# Fitting a nanobody to the helical face of HPr

The target is the bacterial phosphocarrier protein HPr, a small protein that relays phosphoryl groups during sugar uptake. The site is a mostly helical face, where exposed hydrophobic side chains lie beside positively charged ones. The binder is a nanobody of 123 residues. All structures and binding effects described here come from computation, not experiment.

Target sequence: MEREIKEDKMLEFQYVIKDETGLHARPAGMLAKLVKDADCAVTITKGDKSIDAGKLIAVMGLGIHKGDEITVSADDEEVLVRLKEFFETYL

Starting nanobody: QVQLVESGGGLVQAGGSLRLSCAASGATSSIQAMTWFRQAPGKEREFVAAVQVSDGTITYLPSVKGRFTISRDNAKNTVYLQMSSLKPEDTAVYYCGGAYYDDSVYYEDYFYWGQGTQVTVSS

The two are predicted to dock like this:
């Protein structure tokens, strides 16, 4: 019997911020635009707080600095790859 | 066109309090969130606090939560930042910002900015 493939799995990666200024307004805005363009649920988690990565003010309110570890979660593998590349390029 | 004018900065001793004000005028209906940012010399502008216009949702930078309170007077298009238990590391120029999007992925160029007010906290 063939099982139906589930498409709603949340995939994730962890990332340690390398940028001296952290996730400040400029990269936060670029991230939020990437998320909006992807039209996909994307979550950033720092410690016990999780927020929608497409919401610029919420992202800045996490207070993410150099050396902080975050988890980035999305329900689309291709979007997650693009997000990982974004963080590695700018953060 | 939106104009933002900050006031209330000054010199205060550690542990002290200050209240900052930001008056908004012009085409203020385009503003989705009123915000406070700060910038210490040689550093990037750092988010401090925001209040959403539509539903009053408040967000704080974790390091100021419990010490700073953002509030808004809708009748006067004015936002306040009550700062207490001030520390030398709070020393910065404080900027009022008007974001004309609150759920969108847009570059920082989508903020209206005031000219800033200096806050100096001495030890």
């Amino acid at each position: 019997m063939e099982r139906e493939i589930k498409e709603d799995k949340m995939l994730e990666f962890q990332y340690v911020i390398k940028d001296e200024t952290g996730l400040h307004a400029r990269p936060a805005g670029m991230l939020a635009k990437l998320v909006k363009d992807a039209d996909c649920a994307v979550t950033i988690t720092k410690g016990d707080k999780s927020i929608d990565a497409g919401k610029l003010i919420a992202v800045m309110g996490l207070g993410i600095h150099k050396g902080d570890e975050i988890t980035v979660s999305a329900d689309d593998e291709e979007v997650l790859v693009r997000l990982k590349e974004f963080f590695e390029t700018y953060l | 066109q939106v104009q933002l004018v900050e006031s209330g900065g000054g010199l205060v001793q550690a542990g002290g309090s200050l209240r900052l004000s930001c008056a908004a005028s012009g085409a203020t209906s385009s503003i989705q969130a009123m915000t406070w940012f700060r910038q210490a010399p040689g550093k990037e502008r750092e988010f401090v606090a925001a209040v959403q216009v539509s539903d009053g949702t408040i967000t704080y930078l974790p390091s100021v939560k419990g010490r700073f309170t953002i509030s808004r007077d809708n009748a006067k298009n004015t936002v306040y930042l009550q700062m207490s238990s001030l520390k030398p590391e709070d020393t910065a120029v404080y900027y009022c910002g008007g974001a004309y999007y609150d759920d969108s992925v847009y570059y920082e160029d989508y903020f209206y900015w005031g000219q800033g007010t200096q806050v100096t906290v001495s030890s």

Residues are numbered sequentially along each chain, not by an antibody scheme. In the starting model, the nanobody's framework residue Phe37 rests on HPr's Met60, Phe47 on Ile57, Met60 and Gly61, Pro62 on Leu62, and Glu44 on Thr21. From CDR2, Ala50 and Thr59 meet HPr's Ile57. From CDR3, Tyr101 and Phe111 cover HPr's Leu56, Tyr107 lies against its Met30, and Glu108 forms a salt bridge with its Arg26.

Each step makes several replacements in the nanobody and is compared with the working design, the best so far.

## CDR3 and CDR2 opposite HPr's Leu56, Ile57 and Arg26

In step 1, Asp102Gln, Asp103Glu, Tyr106Ser and Phe111Glu are predicted to compromise affinity severely. The variant cannot be placed reliably on HPr, so only the old contacts offer clues. Asp102 has no steady partner, while Asp103 and Tyr106 just graze the target. Phe111, however, covers HPr's Leu56, and putting a carboxylate against that hydrocarbon side chain is a plausible cause. The starting sequence remains the working design.

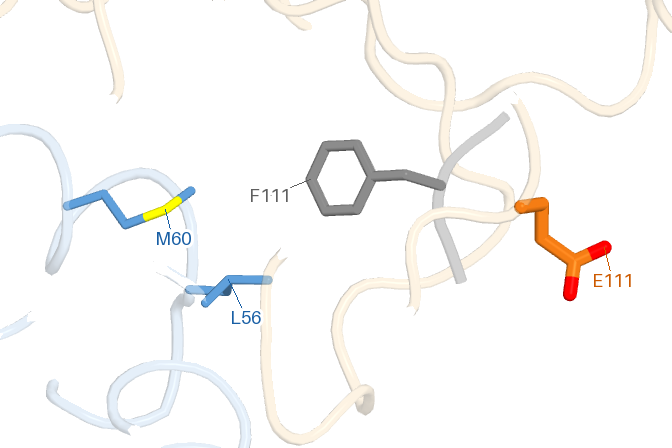
Phe111Glu overlaid on the earlier pose near HPr's Leu56 and Met60, with the old side chain gray, the new one orange and target residues blue. Here and below, any dashes link polar atoms that lie close in one sampled model; the text goes by what most predictions agree on, which may be fewer bonds.

Step 2 makes Thr59Phe, Ser104Trp and Glu108Trp, and the variant is probably a weaker binder than the working design. Its position on HPr is uncertain. Large rings replace Thr59, which meets HPr's Ile57, and Ser104, which brushes its Lys36. Tryptophan at 108 also cannot form the salt bridge with HPr's Arg26. Crowding or the missing charge could explain the loss, and the variant is dropped.

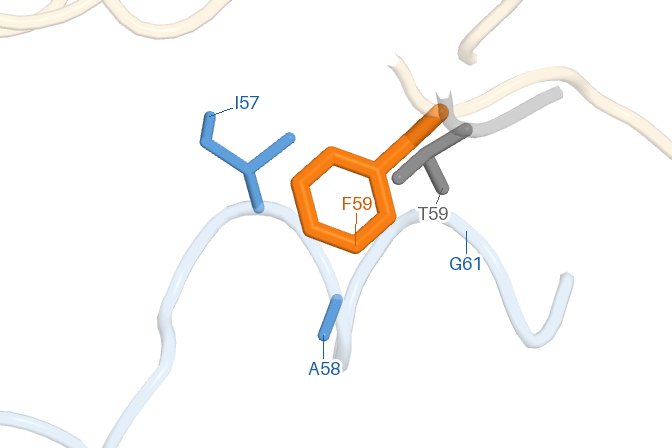
Thr59Phe beside HPr's Ile57, Ala58 and Gly61.

## CDR1 and the rim of the interface

Step 3 compares Thr28Ile, Ile31Leu and Asp103Asn with the working design, and predicted binding is about equivalent. The two CDR1 positions have no steady contact before or after. Position 103 trades a glancing touch on HPr's Lys55 for one on its Lys33, which suggests that the aspartate's charge contributes little. The working design is unchanged.

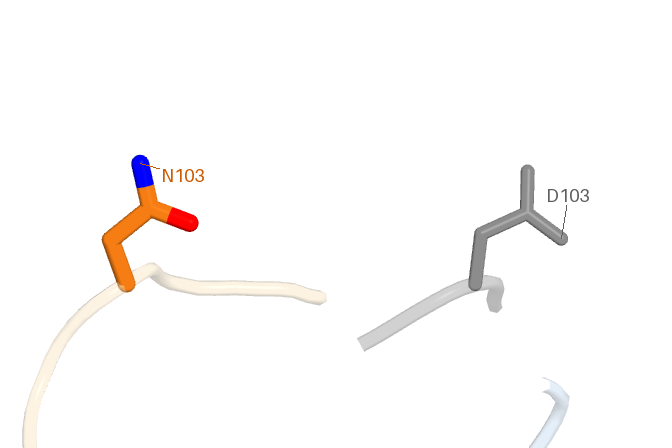
Asp103Asn, with no target residue close enough to be drawn.

With Val105Ile, Tyr106Arg, Tyr107Pro and Phe111Asp in step 4, the nanobody is expected to bind far more loosely. No dependable complex emerges. Val105 and Tyr106 have little contact to lose, but Tyr107 rests on HPr's Met30 and Phe111 on its Leu56. Both rings disappear, an acid again takes position 111, and proline restricts the loop's backbone. Any of these could contribute, and none is kept.

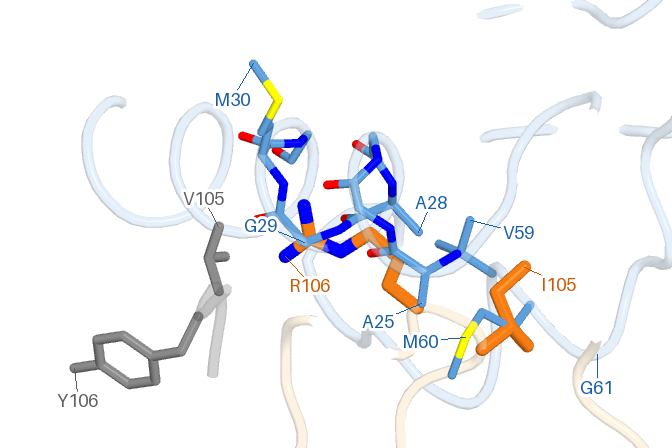
Val105Ile and Tyr106Arg overlaid on the earlier pose, near HPr's Ala25 to Leu31 and Val59 to Gly61.

In step 5, Ser30Lys, Asp103Asn and Tyr110His leave predicted affinity about where it was. Positions 30 and 110 have no steady partner in either form, and position 103 gives up its faint touch on HPr's Lys55. The nanobody's Tyr101 also leaves HPr's Leu56 at no evident cost, so that contact may be dispensable. The working design stays.

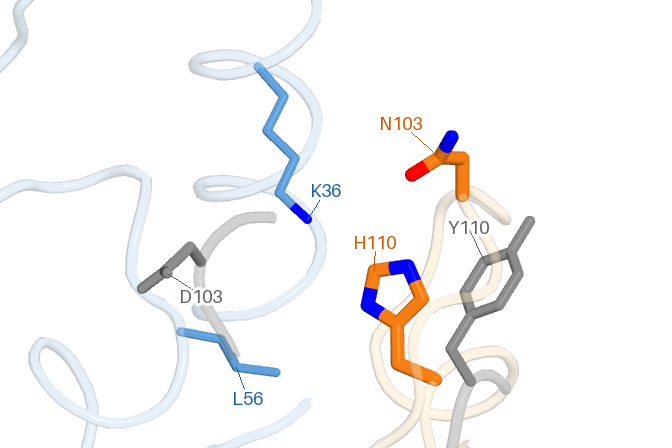
Asp103Asn and Tyr110His with HPr's Lys36 and Leu56.

Step 6 brings Ala50Ser, Asp103Thr and Val105Asp, and this variant is probably the weaker binder. Ala50 sits against HPr's Ile57, whereas the more polar serine only skims it. Thr103 finds no partner, and Asp105 just reaches HPr's Lys36. The nanobody's Glu108 also loses its close packing with HPr's Arg26. Thinner contact in two places may account for the result, and the variant is set aside.

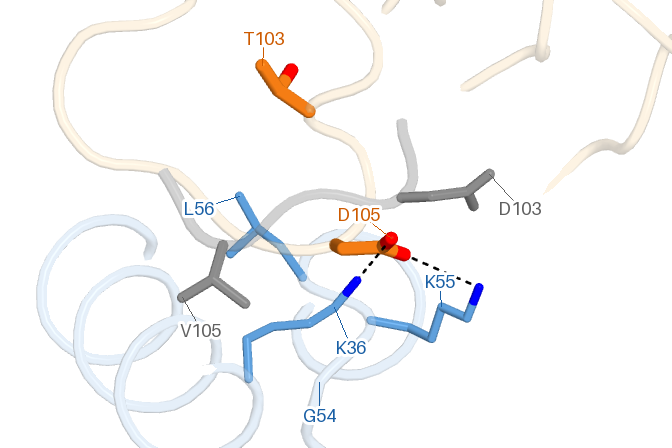
Val105Asp and Asp103Thr near HPr's Lys36, Gly54, Lys55 and Leu56.

Step 7 sets Thr28Ile, Met34Phe, Asp103Asn and Tyr110His against the working design, and predicted binding is stronger. None of the four new residues touches HPr steadily, and Tyr101 again leaves HPr's Leu56, so direct contacts do not explain the gain. Only Met34Phe, in CDR1, was absent from the neutral steps 3 and 5. It might alter how the loops are supported, but the combination could equally be responsible.

All four are carried into the new working design. Here the nanobody's Tyr107 rests on HPr's Ala25, and Val105 grazes HPr's Gly29 and Lys33.

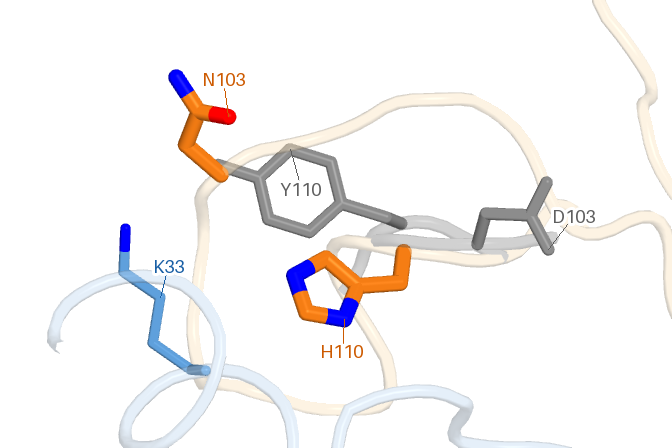
Asp103Asn and Tyr110His with HPr's Lys33.

## The Ile57 patch and the middle of CDR3

In step 8, Thr35Val, Ala50Lys, Val105Ile and Phe111Leu are predicted to cut affinity sharply. The model settles on no clear complex. Thr35 and Ala50 both face HPr's Ile57, and lysine at 50 would bring a long, charged chain into that hydrophobic spot. Leucine at 111 stays nonpolar but offers HPr's Leu56 less surface than a ring. Either seems a likelier cause than the modest change at 105. The variant is discarded.

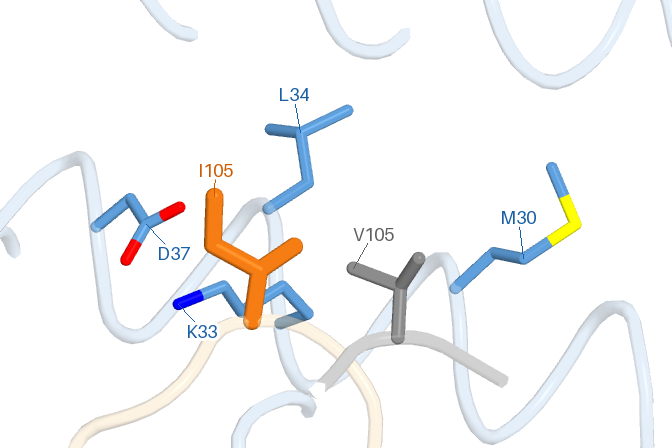
Val105Ile overlaid on the earlier pose, near HPr's Met30, Lys33, Leu34 and Asp37.

Step 9 makes Thr59Ser, Tyr106His and Phe111Tyr, giving what is probably a much weaker binder. The changes look conservative, yet the variant has no trustworthy placement. Serine lacks the methyl group that Thr59 can offer HPr's Ile57, and tyrosine adds a hydroxyl near HPr's Leu56. Tyr106 has no steady contact but might help shape the loop. The causes cannot be separated, and the working design stands.

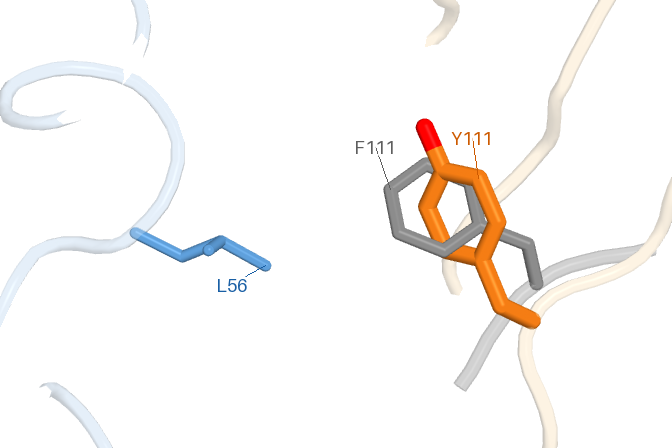
Phe111Tyr overlaid on the earlier pose beside HPr's Leu56.

Step 10 compares Gln32Glu, Asn103Asp, Val105Ile and Tyr107Pro with the working design, and predicted binding is weaker. The nanobody shifts on the target. Tyr107's contact with HPr's Ala25 gives way to a proline against HPr's Lys33, which Asp103 also brushes. Ile105 loses valine's light contacts, and position 32 stays out of touch. The new arrangement apparently does not make up for the old one, and it is not retained.

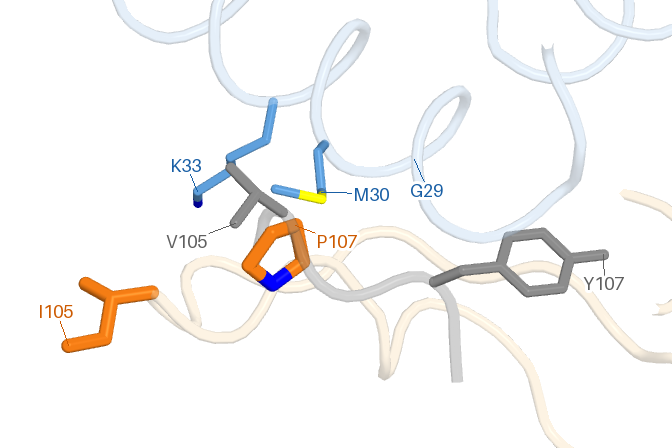
Tyr107Pro and Val105Ile near HPr's Gly29, Met30 and Lys33.

With Ala33Glu, Thr59Trp, Tyr106Thr and Tyr107Arg in step 11, the nanobody is expected to bind much more loosely. Its placement is unresolved. The nanobody's Ala33 and Thr59 both border HPr's Ile57, which would now face an acid and a very large ring. Arginine replaces the tyrosine on HPr's Ala25, next to the already positive Arg26. Crowding and poorly placed charge are reasonable suspects, and nothing is carried forward.

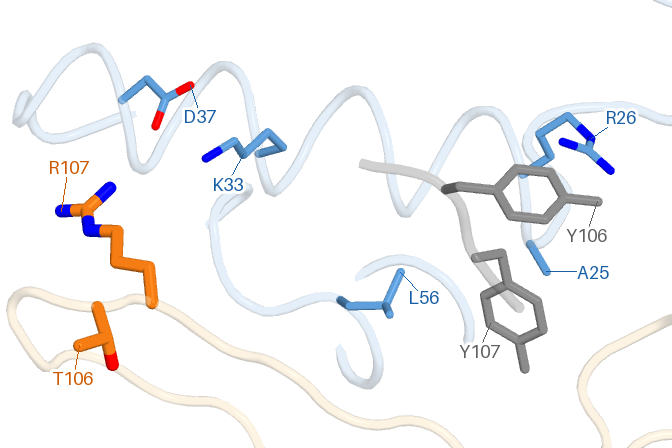
Tyr107Arg and Tyr106Thr overlaid on the earlier pose, with HPr's Ala25, Arg26, Lys33, Asp37 and Leu56.

In step 12, Val105Glu, Tyr106Phe and Tyr107His lower predicted affinity. The binding position shifts, and the smaller, more polar His107 does not keep tyrosine's contact with HPr's Ala25. Glu105 only brushes HPr's Lys33 despite their opposite charges, and Phe106 skims HPr's Gly29 and Lys33. Such light touches seem a poor exchange for a well-seated ring. The working design is kept.

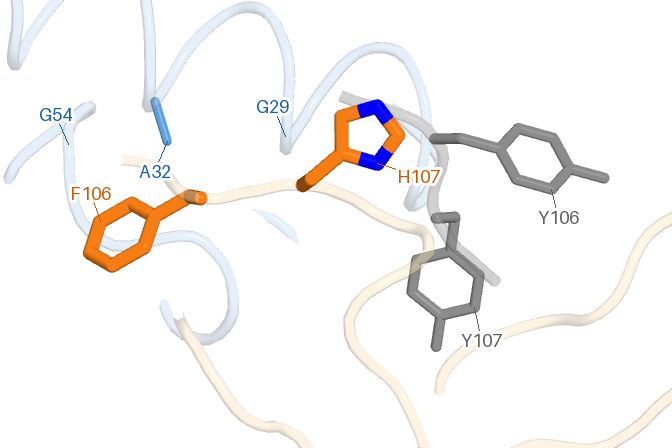
Tyr106Phe and Tyr107His near HPr's Gly29, Ala32 and Gly54.

Step 13 introduces Ala50Pro, Val105Asn and Tyr106Leu, and the variant is probably far weaker than the working design. No reliable complex is found. Ala50 touches HPr's Ile57, and proline, which has no backbone amide hydrogen, could distort the strand that presents it. The other two replacements make position 105 polar and remove the ring at 106, with unknown individual effects. All three are left behind.

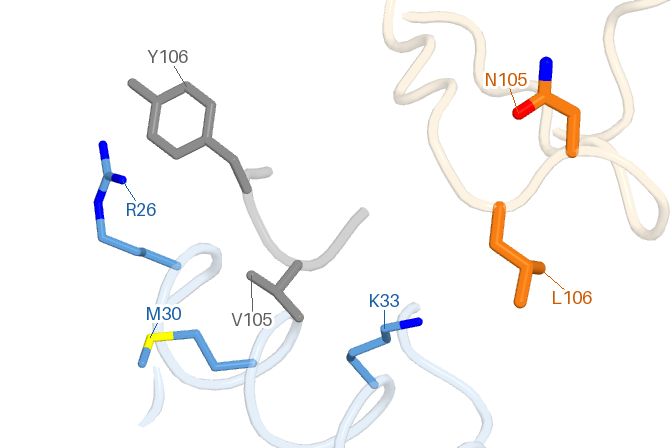
Tyr106Leu and Val105Asn overlaid on the earlier pose, near HPr's Arg26, Met30 and Lys33.

Step 14 sets Ala33Leu, Thr59Tyr and Tyr106Lys against the working design, and predicted binding is far weaker. The variant cannot be positioned with confidence. As in step 11, two small residues bordering HPr's Ile57 grow together. This time neither is charged, which hints that bulk may be enough to disturb the fit, although the lysine at 106 could also matter. The variant is dropped.

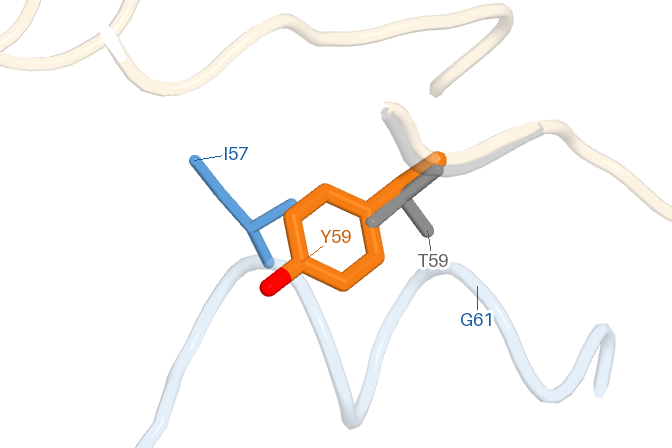
Thr59Tyr overlaid on the earlier pose beside HPr's Ile57 and Gly61.

## CDR2 and the length of CDR3

In step 15, Ser54Glu, Tyr100Lys and Tyr101Asn are predicted to boost affinity greatly. None of these positions has a steady target contact before or after, and the gains appear elsewhere. The nanobody's Glu44 forms a salt bridge with HPr's Arg26, Val105 settles on HPr's Met30, and His110 joins Phe111 on HPr's Leu56. Exchanging two bulky tyrosines may let CDR3 seat differently, but no single replacement can be credited.

All three enter the working design. In it, the nanobody's Tyr107 spans HPr's Ala25 and Arg26, while Asn103 and Val105 lie against HPr's Lys33, Asn103 with a backbone hydrogen bond.

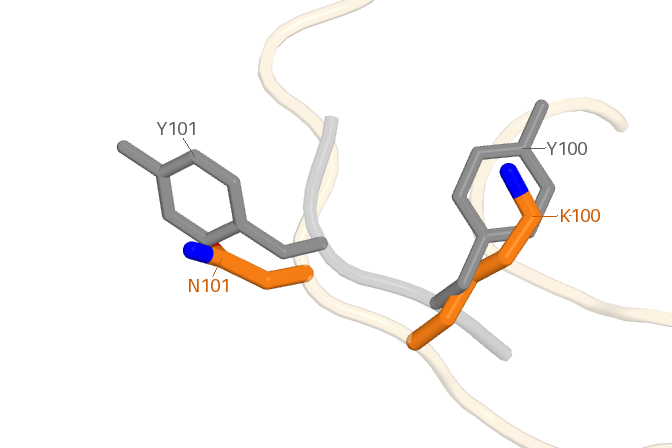
Tyr101Asn and Tyr100Lys, with no target residue close enough to be drawn.

With Ala99Ser, Tyr107Phe and Phe111Leu in step 16, the nanobody is expected to bind far more loosely. The complex becomes uncertain. Serine adds polarity where Ala99 grazes HPr's Ile57, and position 107 loses its hydroxyl near HPr's Ala25 and Arg26. Leucine again replaces the ring on HPr's Leu56. Every variant altered at 111 has fared badly, suggesting a need for phenylalanine, though each carried other replacements. The working design stays.

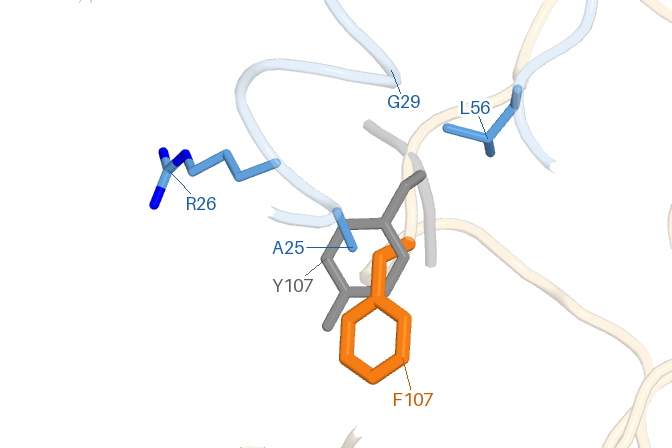
Tyr107Phe with HPr's Ala25, Arg26, Gly29 and Leu56.

In step 17, Ser104Arg, Val105Phe and Glu108Ser cause a large drop in predicted affinity. Ser108 only brushes HPr's Arg26, so one salt bridge is gone. Phe105 loses valine's contacts with HPr's Met30 and Lys33, and Arg104 finds no partner. The nanobody's Tyr107 also leaves HPr's Ala25 and Arg26. Framework Phe37 gains HPr's Ala25, and Lys65 is no longer near HPr's like-charged Lys49, but these benefits apparently cannot offset the losses along CDR3. The variant is not kept.

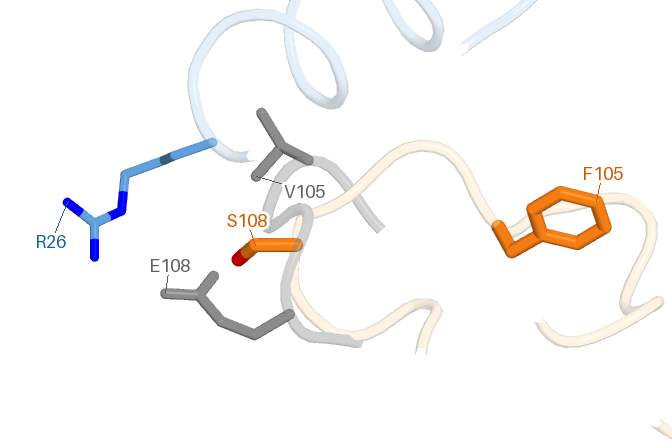
Val105Phe and Glu108Ser with HPr's Arg26.

Step 18 makes Gln52Trp, Ala99Met, Asn103Gln and Tyr107Ser, and the variant is probably a much weaker binder. Trp52 and Met99 turn faint touches on HPr's Ile57 into full contacts, and Phe37 gains HPr's Ala25. However, Gln103 loses the hydrogen bond and packing with HPr's Lys33, and Ser107 loses HPr's Ala25 and Arg26. The nanobody's Glu44 salt bridge also breaks. Extra hydrophobic contact seems to come at the expense of the opposite helix, and the working design is unchanged.

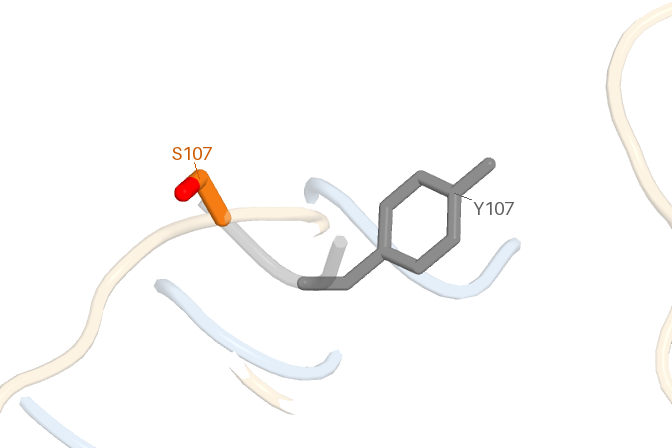
Tyr107Ser, with no target residue close enough to be drawn.

Step 19 compares Ala33Gly, Thr59Tyr and Val105Ile with the working design, and predicted binding is far weaker. Gly33 still grazes HPr's Ile57, and Tyr59 extends across HPr's Ile57, Ala58 and Gly61. The nanobody shifts, with Gln52 and Ala99 gaining contact on the same patch. Meanwhile, Phe47 leaves HPr's Ile57, Glu44 loses HPr's His24 and Arg26, and Ile105 keeps HPr's Lys33 but not Met30. The larger side chains may displace the framework from a better position. The variant is set aside.

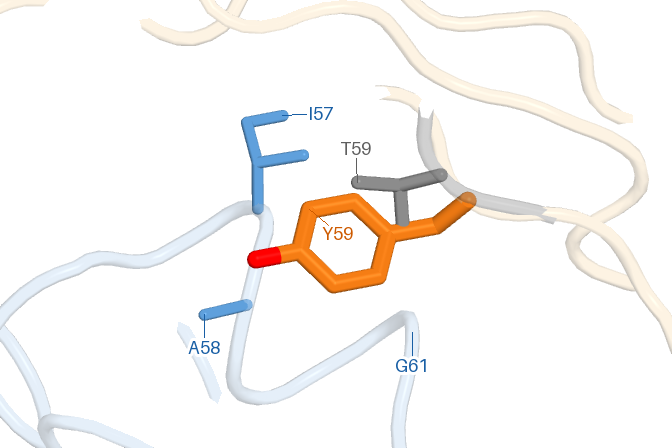
Thr59Tyr beside HPr's Ile57, Ala58 and Gly61.

## The whole interface

The best design overall comes from step 15. It carries Thr28Ile, Met34Phe, Asp103Asn and Tyr110His from step 7, plus Ser54Glu, Tyr100Lys and Tyr101Asn. It is predicted to bind far better than the starting nanobody, and its interface is modelled with confidence.

Final nanobody: QVQLVESGGGLVQAGGSLRLSCAASGAISSIQAFTWFRQAPGKEREFVAAVQVEDGTITYLPSVKGRFTISRDNAKNTVYLQMSSLKPEDTAVYYCGGAKNDNSVYYEDHFYWGQGTQVTVSS

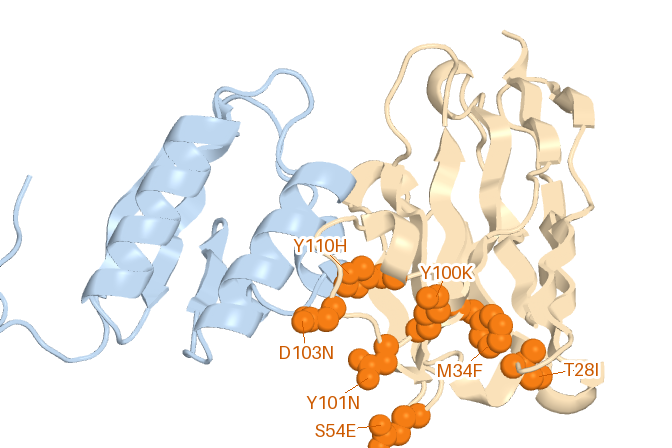
The final complex, with HPr pale blue, the nanobody pale orange and side chains that differ from the start as orange spheres.

Because replacements always came in groups, the preferences at individual positions are inferences. On HPr's hydrophobic stretch from Leu56 to Leu62, the predictions favor close fit over added bulk. The nanobody's Phe37, Phe47 and Pro62 provide nonpolar cover, compact Ala50 and Thr59 meet HPr's Ile57, and Phe111 shares HPr's Leu56 with His110.

On the opposite helix, the predictions favor acidic side chains at nanobody positions 44 and 108 for HPr's Arg26, and tyrosine at 107 for its Ala25 and Arg26. They also favor valine at 105 for HPr's Met30 and Lys33, with Asn103 beside that lysine. Both predicted gains came from replacing residues with little or no direct contact, so such positions deserve attention too.

The predictions argue against charge or bulk around HPr's Ile57, proline at nanobody positions 50 or 107, and giving up Phe111, Tyr107 or the salt bridges. Above all, they favor a binder that holds both helices at once.